Engineer: A binder has to pay for stripping water from a site that mixes charged and greasy side chains. Here that site is on a Roadblock/LAMTOR2 domain-containing protein from Saprolegniaceae, and the binder is an 86-residue minibinder.

Target: MAVSSWDEASLPWAKFVEDLRVTGSHGPMFAGIIVFNPQGTVLHEEGWFNTTDAASKAALFAASTDDAMAISTIALGSDAFQVVRNDFGNLGAVGRHQRTGLLTQRSRIGVVATVIAWPHRLTTTWATMEAFGHRLRSAS

Starting binder: QLKEKELRELIKIKLLEAQNADEEEEDEIVDEMVDLADEVEDFKKFMRMMENSFKIMLKKYSGVDEEKFEKFMKKFMKKREKRKKQ

Co-folded model of the target and the binder:
Amino acid sequence: MAVSSWDEASLPWAKFVEDLRVTGSHGPMFAGIIVFNPQGTVLHEEGWFNTTDAASKAALFAASTDDAMAISTIALGSDAFQVVRNDFGNLGAVGRHQRTGLLTQRSRIGVVATVIAWPHRLTTTWATMEAFGHRLRSAS
Amino acid sequence: QLKEKELRELIKIKLLEAQNADEEEEDEIVDEMVDLADEVEDFKKFMRMMENSFKIMLKKYSGVDEEKFEKFMKKFMKKREKRKKQ
Repeated sequence: MAVSSWDEASLPWAKFVEDLRVTGSHGPMFAGIIVFNPQGTVLHEEGWFNTTDAASKAALFAASTDDAMAISTIALGSDAFQVVRNDFGNLGAVGRHQRTGLLTQRSRIGVVATVIAWPHRLTTTWATMEAFGHRLRSAS
Repeated sequence: QLKEKELRELIKIKLLEAQNADEEEEDEIVDEMVDLADEVEDFKKFMRMMENSFKIMLKKYSGVDEEKFEKFMKKFMKKREKRKKQ
């Protein structure tokens, strides 16, 4: 039985995102992980995103799915993430406070976003997030 | 071998991260920028790319500090010159 159109709802997201729970000598690479379905419904959230208001999460989803891609700043929680990279809707942004960053990966089954944990930076975390994005898109 | 678009993006990211960095983080970013500059055959072109990236940052983002950029550039030039003497 082929049920690929329902994999997004049945995917064990908590286990699926385990590749993003990379831990080194400085602790976890990502301070937060959030998963949206294609309609913007939150399917999974952990860490930093547990304390973020619903309006900010909706704005993040909207920015990560805006095909015009004119977004230069994403207000999320008490921070402003300045978008510096946009690879076909896959965003990279630098946080102005607490030296954080924001990364997104877009797919047919939804969007996954992470907040980078200090002292990690956008330039040292992009490859890990991009590899996850390839796995995400392959799972669809 | 980095494409010019990818190089400009990396330079912009590093300059913006440096804006928010403390001294130790700034020194790390300076080291990374020197490494990046060593991959480019035309240093004057690289310097122009750094300056142009900063001009774009000033127009696009709020809170970008020109004095911090000038300090970053001084550290960058000092570190690069020091490596060339080795």

Analyst: All structures and effects on binding here are computed estimates, untested by experiment. The starting binder has no reliable placement on the target, so its contacts are unknown.

Engineer: Predict the consequence of L16K, in the binder's first helix, for target engagement.

Analyst: Probably weaker engagement. A charge replaces a hydrophobic side chain, but the placement stays uncertain, so no contact explains the loss.

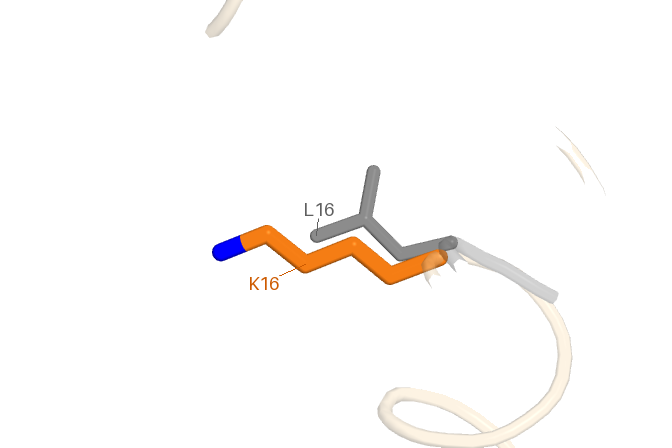
L16K, with the old binder laid onto the new pose, shows the old side chain in gray and the new in orange, with no target residue (otherwise blue) close enough to draw. The close-ups each come from a single predicted structure, whose polar contacts are dashed; the description keeps to bonds found in a majority of the models.

Engineer: How would D22W, in a binder loop, change engagement?

Analyst: It leaves predicted engagement about the same. The large ring brings no dependable pose, and the start remains the running best.

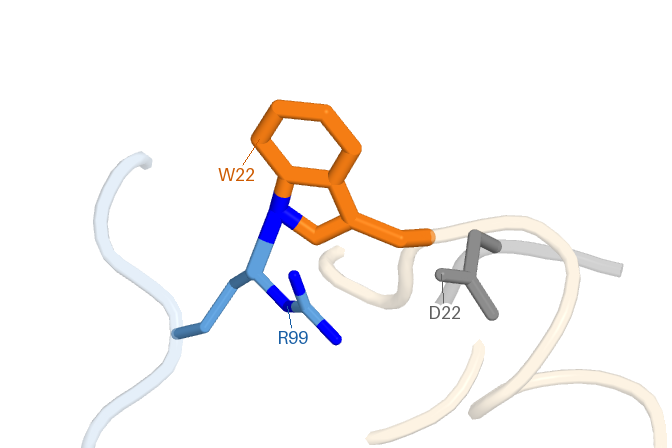
D22W is shown with target Arg99.

Engineer: With E17L, in the first helix, does the binder become less sticky?

Analyst: Yes, it is predicted to be less sticky. Trading the acid for a greasy side chain leaves the docking unresolved.

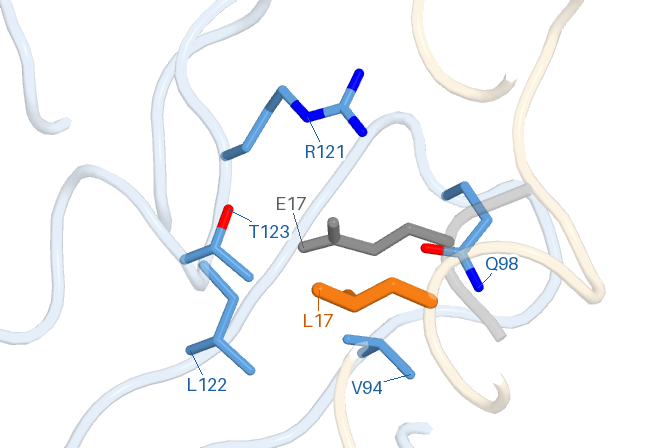
E17L is shown with target Val94, Gln98, Arg121, Leu122 and Thr123.

Engineer: Good or bad for binding: E32P in the second helix, with K60R in the third?

Analyst: Bad, by prediction, and still without a trustworthy pose. Proline may disrupt the helix, but the two effects cannot be separated.

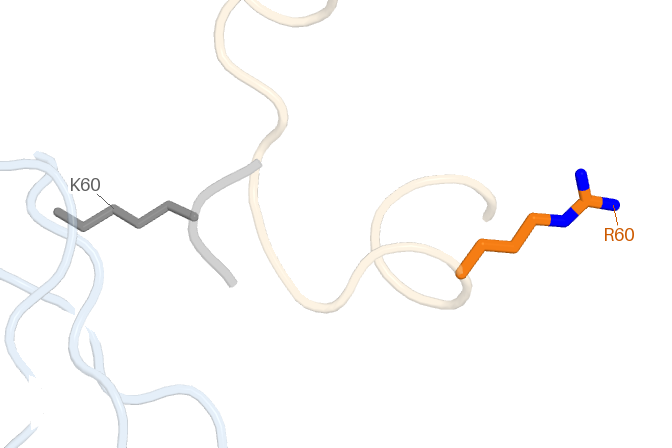
K60R is shown with the old binder laid onto the new pose and no target residue in range.

Engineer: Before I put E17W on the order sheet, does it hurt binding?

Analyst: Yes, modeled binding suffers, and the placement remains unclear. Both hydrophobic replacements fare worse, which may mean this first-helix position prefers a polar side chain.

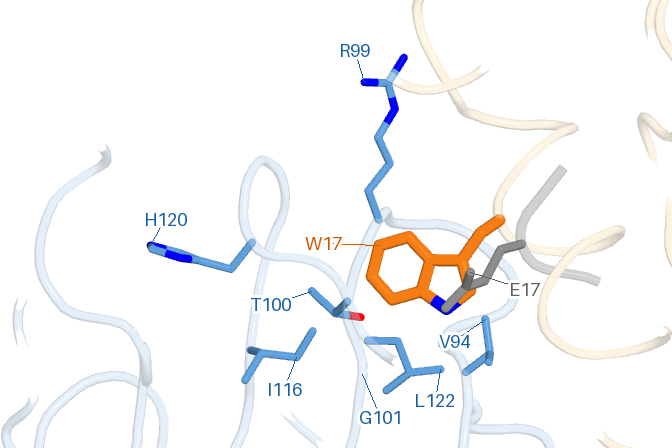
E17W is shown with target residues including Val94, Arg99 and Leu122.

Engineer: Predict the consequence of E25W, in the second helix, with Y61R, in the loop after the third.

Analyst: Probably weaker engagement. With no credible docking, I cannot blame either substitution.

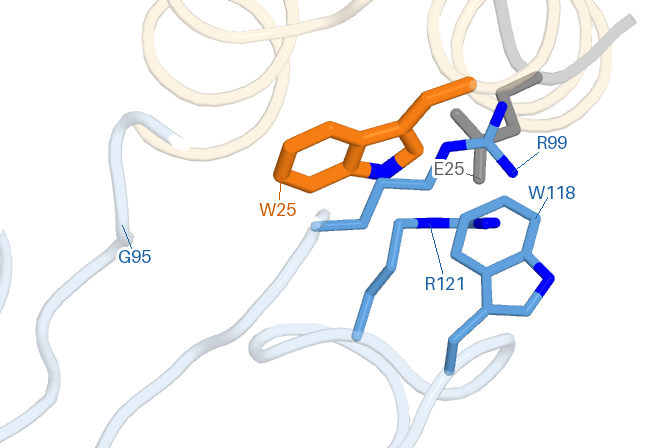
E25W is shown with target Gly95, Arg99, Trp118 and Arg121.

Engineer: How would E28Y and E32F, together on the second helix, change engagement?

Analyst: They weaken predicted engagement. Two acids a turn apart become aromatic, but there are no reliable contacts to explain the result.

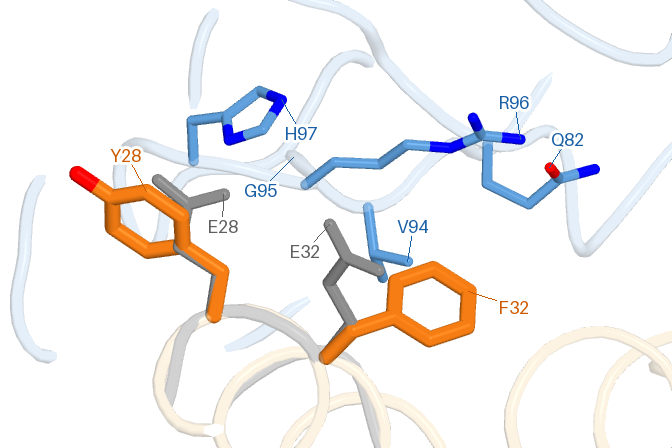
E28Y and E32F are shown with target Gln82, Val94, Gly95, Arg96 and His97, the old binder laid onto the new pose.

Engineer: With the loop substitution Y61V, does the binder become less sticky?

Analyst: Yes, less sticky in the prediction. The pose is unsettled, so a role for the lost ring or hydroxyl is only a guess.

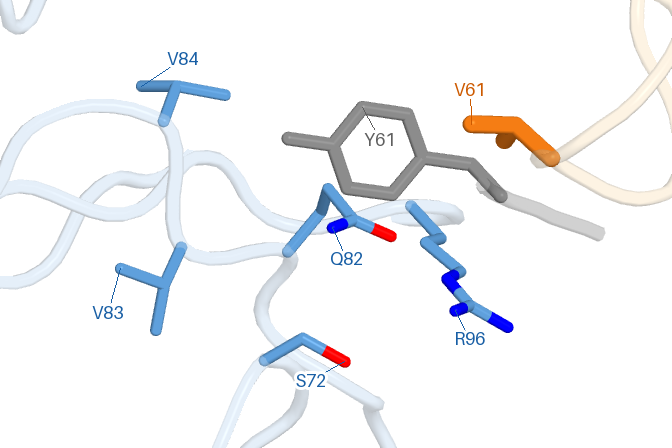
Y61V is shown with target Ser72, Gln82, Val83, Val84 and Arg96.

Engineer: Good or bad for binding: L10F in the first helix, with S62E in the loop after the third?

Analyst: Good, with a large predicted gain, and both carry forward into the running best. The binder now has a well-defined pose. Its Phe10 rests against target Thr123 and Trp126, while its Glu62 makes a backbone hydrogen bond to target Arg96. The phenyl ring plausibly covers the tryptophan better than leucine can, although neither substitution is tested alone.

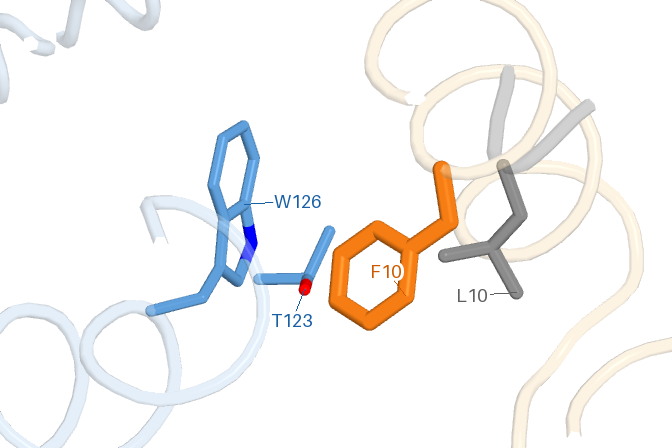
L10F is shown with target Thr123 and Trp126.

Engineer: Before I order L16Y with G63E, does the pair hurt binding?

Analyst: In the running best, Leu16 lies against target Gln82 and Val94, and loop residue Gly63 grazes target Arg96. Predicted binding suffers greatly. Binder Tyr16 adds target Val84 to the leucine's partners, and Glu63 just brushes target His97. Despite new contacts elsewhere, binder Phe10 leaves target Trp126, and binder Lys5 loses its salt bridge to target Asp87. The larger ring may displace the first helix, or the loop may need glycine's flexibility.

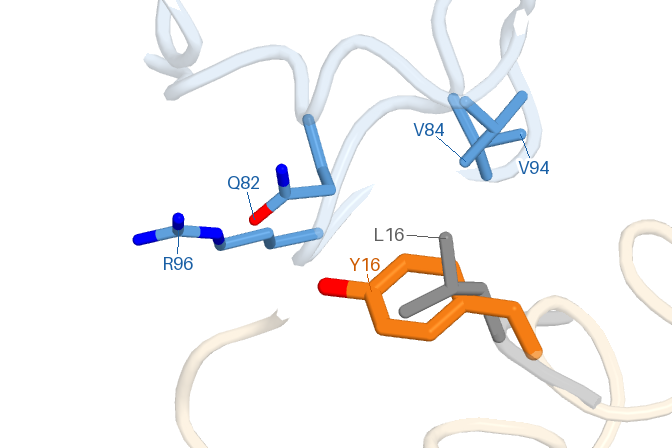
L16Y is shown with target Gln82, Val84, Val94 and Arg96.

Engineer: Predict the consequence of K60T with Y61L.

Analyst: Binder Lys60 touches target Ser72, binder Tyr61 touches target Gln82, and both hydrogen-bond to the backbone of target Val83. Engagement is predicted to be far weaker. The design no longer docks reliably, suggesting that one or both residues fasten the binder to that strand.

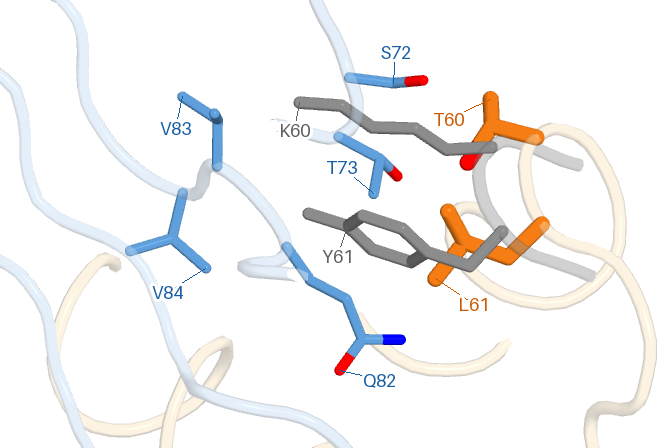
K60T and Y61L are laid onto the earlier design's pose, with target Ser72, Thr73, Gln82, Val83 and Val84.

Engineer: How would E28V change engagement?

Analyst: Binder Glu28 forms a salt bridge with target Arg121. The substitution sharply weakens predicted engagement. Valine finds no lasting partner, and the first helix rearranges its contacts: binder Glu17 replaces Ile13 against target Val94, and the bridge from binder Lys5 disappears. An acid probably suits this arginine-bearing patch, and valine is also a poor helix former.

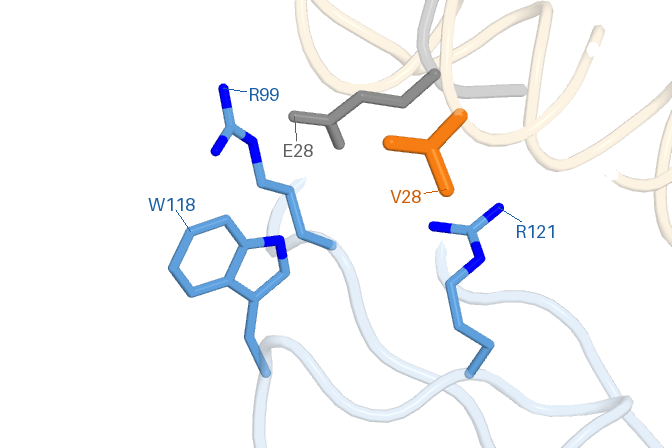
E28V is shown with target Arg99, Trp118 and Arg121.

Engineer: With E9Q and K60E, does the binder become less sticky?

Analyst: Glu9, in the binder's first helix, leans on target Arg85 near the like charge of target Asp87, while binder Lys60 holds target Ser72 and Val83. The design is predicted to be far less sticky. Gln9 keeps the arginine contact, but Glu60 has no stable partner. Losing the lysine's contacts may outweigh any relief from repulsion, though the pair leaves that unproven.

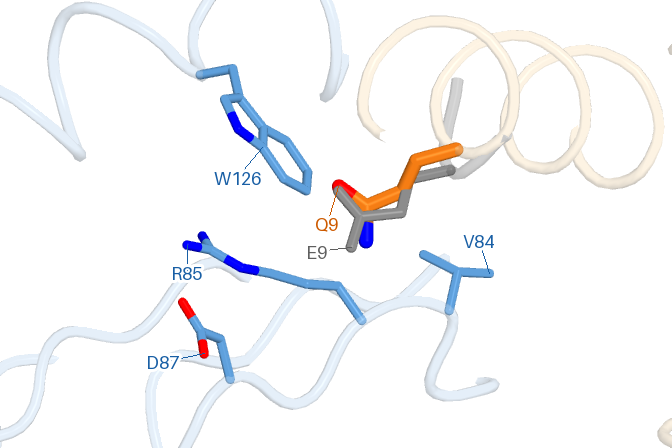
E9Q is shown with target Val84, Arg85, Asp87 and Trp126.

Engineer: Good or bad for binding: F10Y?

Analyst: Binder Phe10 sits on target Thr123 and Trp126. The prediction is bad, by a wide margin. Tyr10 keeps the threonine but loses the tryptophan, and binder Lys5 and Ile13 lose target Asp87 and Val94, respectively. The added hydroxyl probably lacks room or is costly to bury.

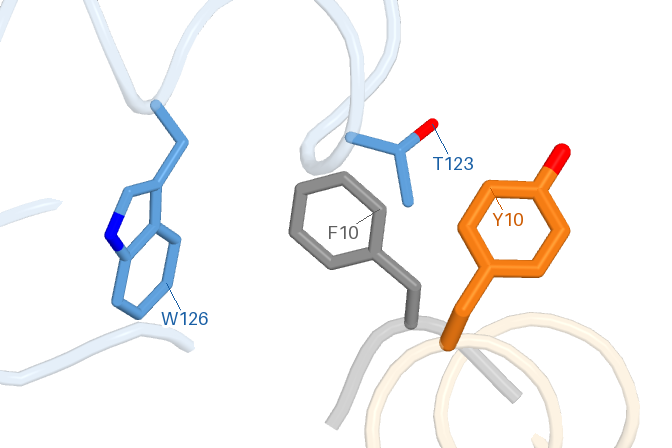
F10Y is shown with target Thr123 and Trp126.

Engineer: Before K12D goes on the order sheet, does it hurt binding?

Analyst: Lys12, in the binder's first helix, only skims target Val84. Yes, expected binding suffers badly. Asp12 packs against that valine, yet binder Phe10 loses target Trp126 and binder Lys5 loses target Asp87. Reversing the charge may shift or destabilize the helix, costing more than the local contact returns.

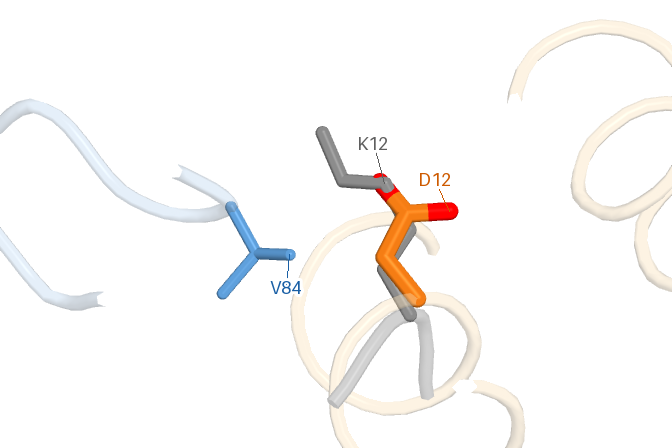
K12D is shown with target Val84.

Engineer: Predict the consequence of M33A.

Analyst: Met33, in the binder's second helix, has no persistent target contact. Engagement is predicted to be stronger, and this design becomes the running best. Ala33 has no such contact either, but binder Glu9 gains target Trp126, and binder Glu17 bridges to target Arg99. Against that, binder Lys14 nears the like charge of Arg99, binder Glu25 loses its bridges to target Arg99 and Arg121, and binder Glu28 loses its bridge to Arg121. The smaller side chain may let the helices resettle, though these mixed changes do not clearly explain the gain.

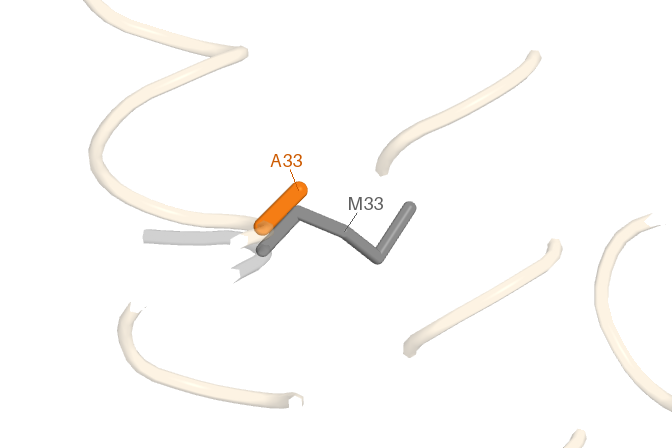
M33A is shown with no target residue close enough to draw.

Engineer: How would E25V change engagement?

Analyst: Binder Glu25 now rests against target Arg99. The substitution weakens predicted engagement. Val25 keeps that contact, and binder Asp22 and Glu28 gain bridges to target Arg99 and Arg121, respectively. However, the contacts that binder Glu9 and Glu17 gain with M33A vanish, so the arrangement may matter more than simply adding salt bridges.

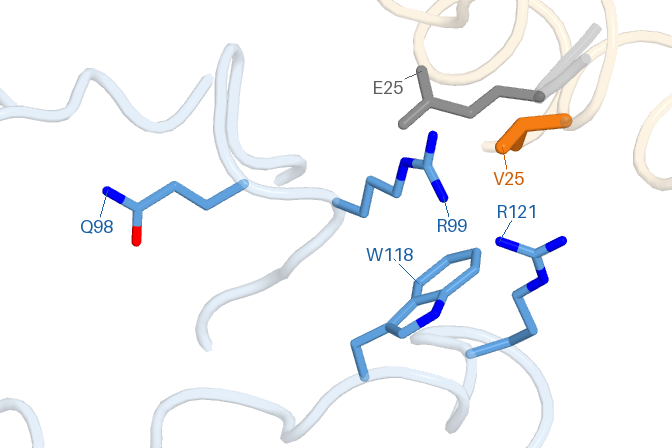
E25V is shown with target Gln98, Arg99, Trp118 and Arg121.

Engineer: Which design is best overall?

Analyst: The one carrying L10F, S62E and M33A, which is predicted to bind far better than the start.

Its sequence is: QLKEKELREFIKIKLLEAQNADEEEEDEIVDEAVDLADEVEDFKKFMRMMENSFKIMLKKYEGVDEEKFEKFMKKFMKKREKRKKQ

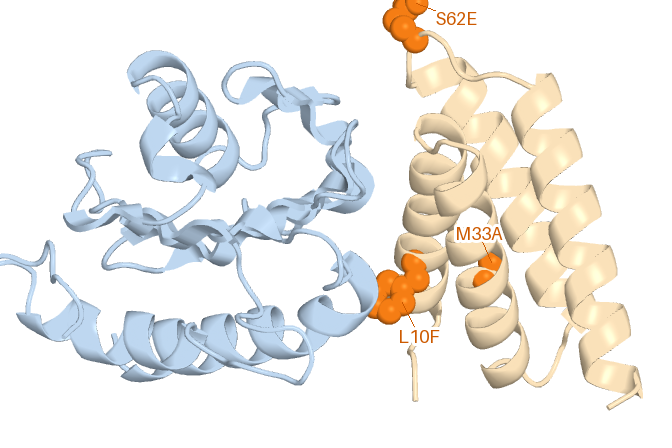
The final complex shows the target in pale blue and the binder in pale orange, with side chains that differ from the start as orange spheres.

Engineer: What does this target want from a binder?

Analyst: The predictions favor a hydrophobic face on the first helix. Binder Phe10 meets target Thr123 and Trp126, binder Ile13 spans those residues and target Val84, Val94 and Leu122, and binder Leu16 covers target Gln82 and Val94. Polar contacts border this face: binder Lys5 pairs with target Asp87, and binder Asn20 hydrogen-bonds to target Gln82 and the Gly95 backbone.

They also favor acids facing the target's arginines, with binder Glu17, Glu28 and Glu32 bridging to Arg99, Glu32 also reaching Arg121, and Glu25 alongside. Binder Lys60 and Tyr61 supply hydrogen bonds to the target's Val83 backbone, and alanine is preferred over methionine at binder position 33.

They disfavor a hydroxyl on the ring at binder position 10, aspartate at 12, hydrophobic replacements for the acids at 17, 25 and 28, and replacing Lys60 and Tyr61 with threonine and leucine. A new local contact is a poor trade in these models when it pulls the phenylalanine off the target's tryptophan.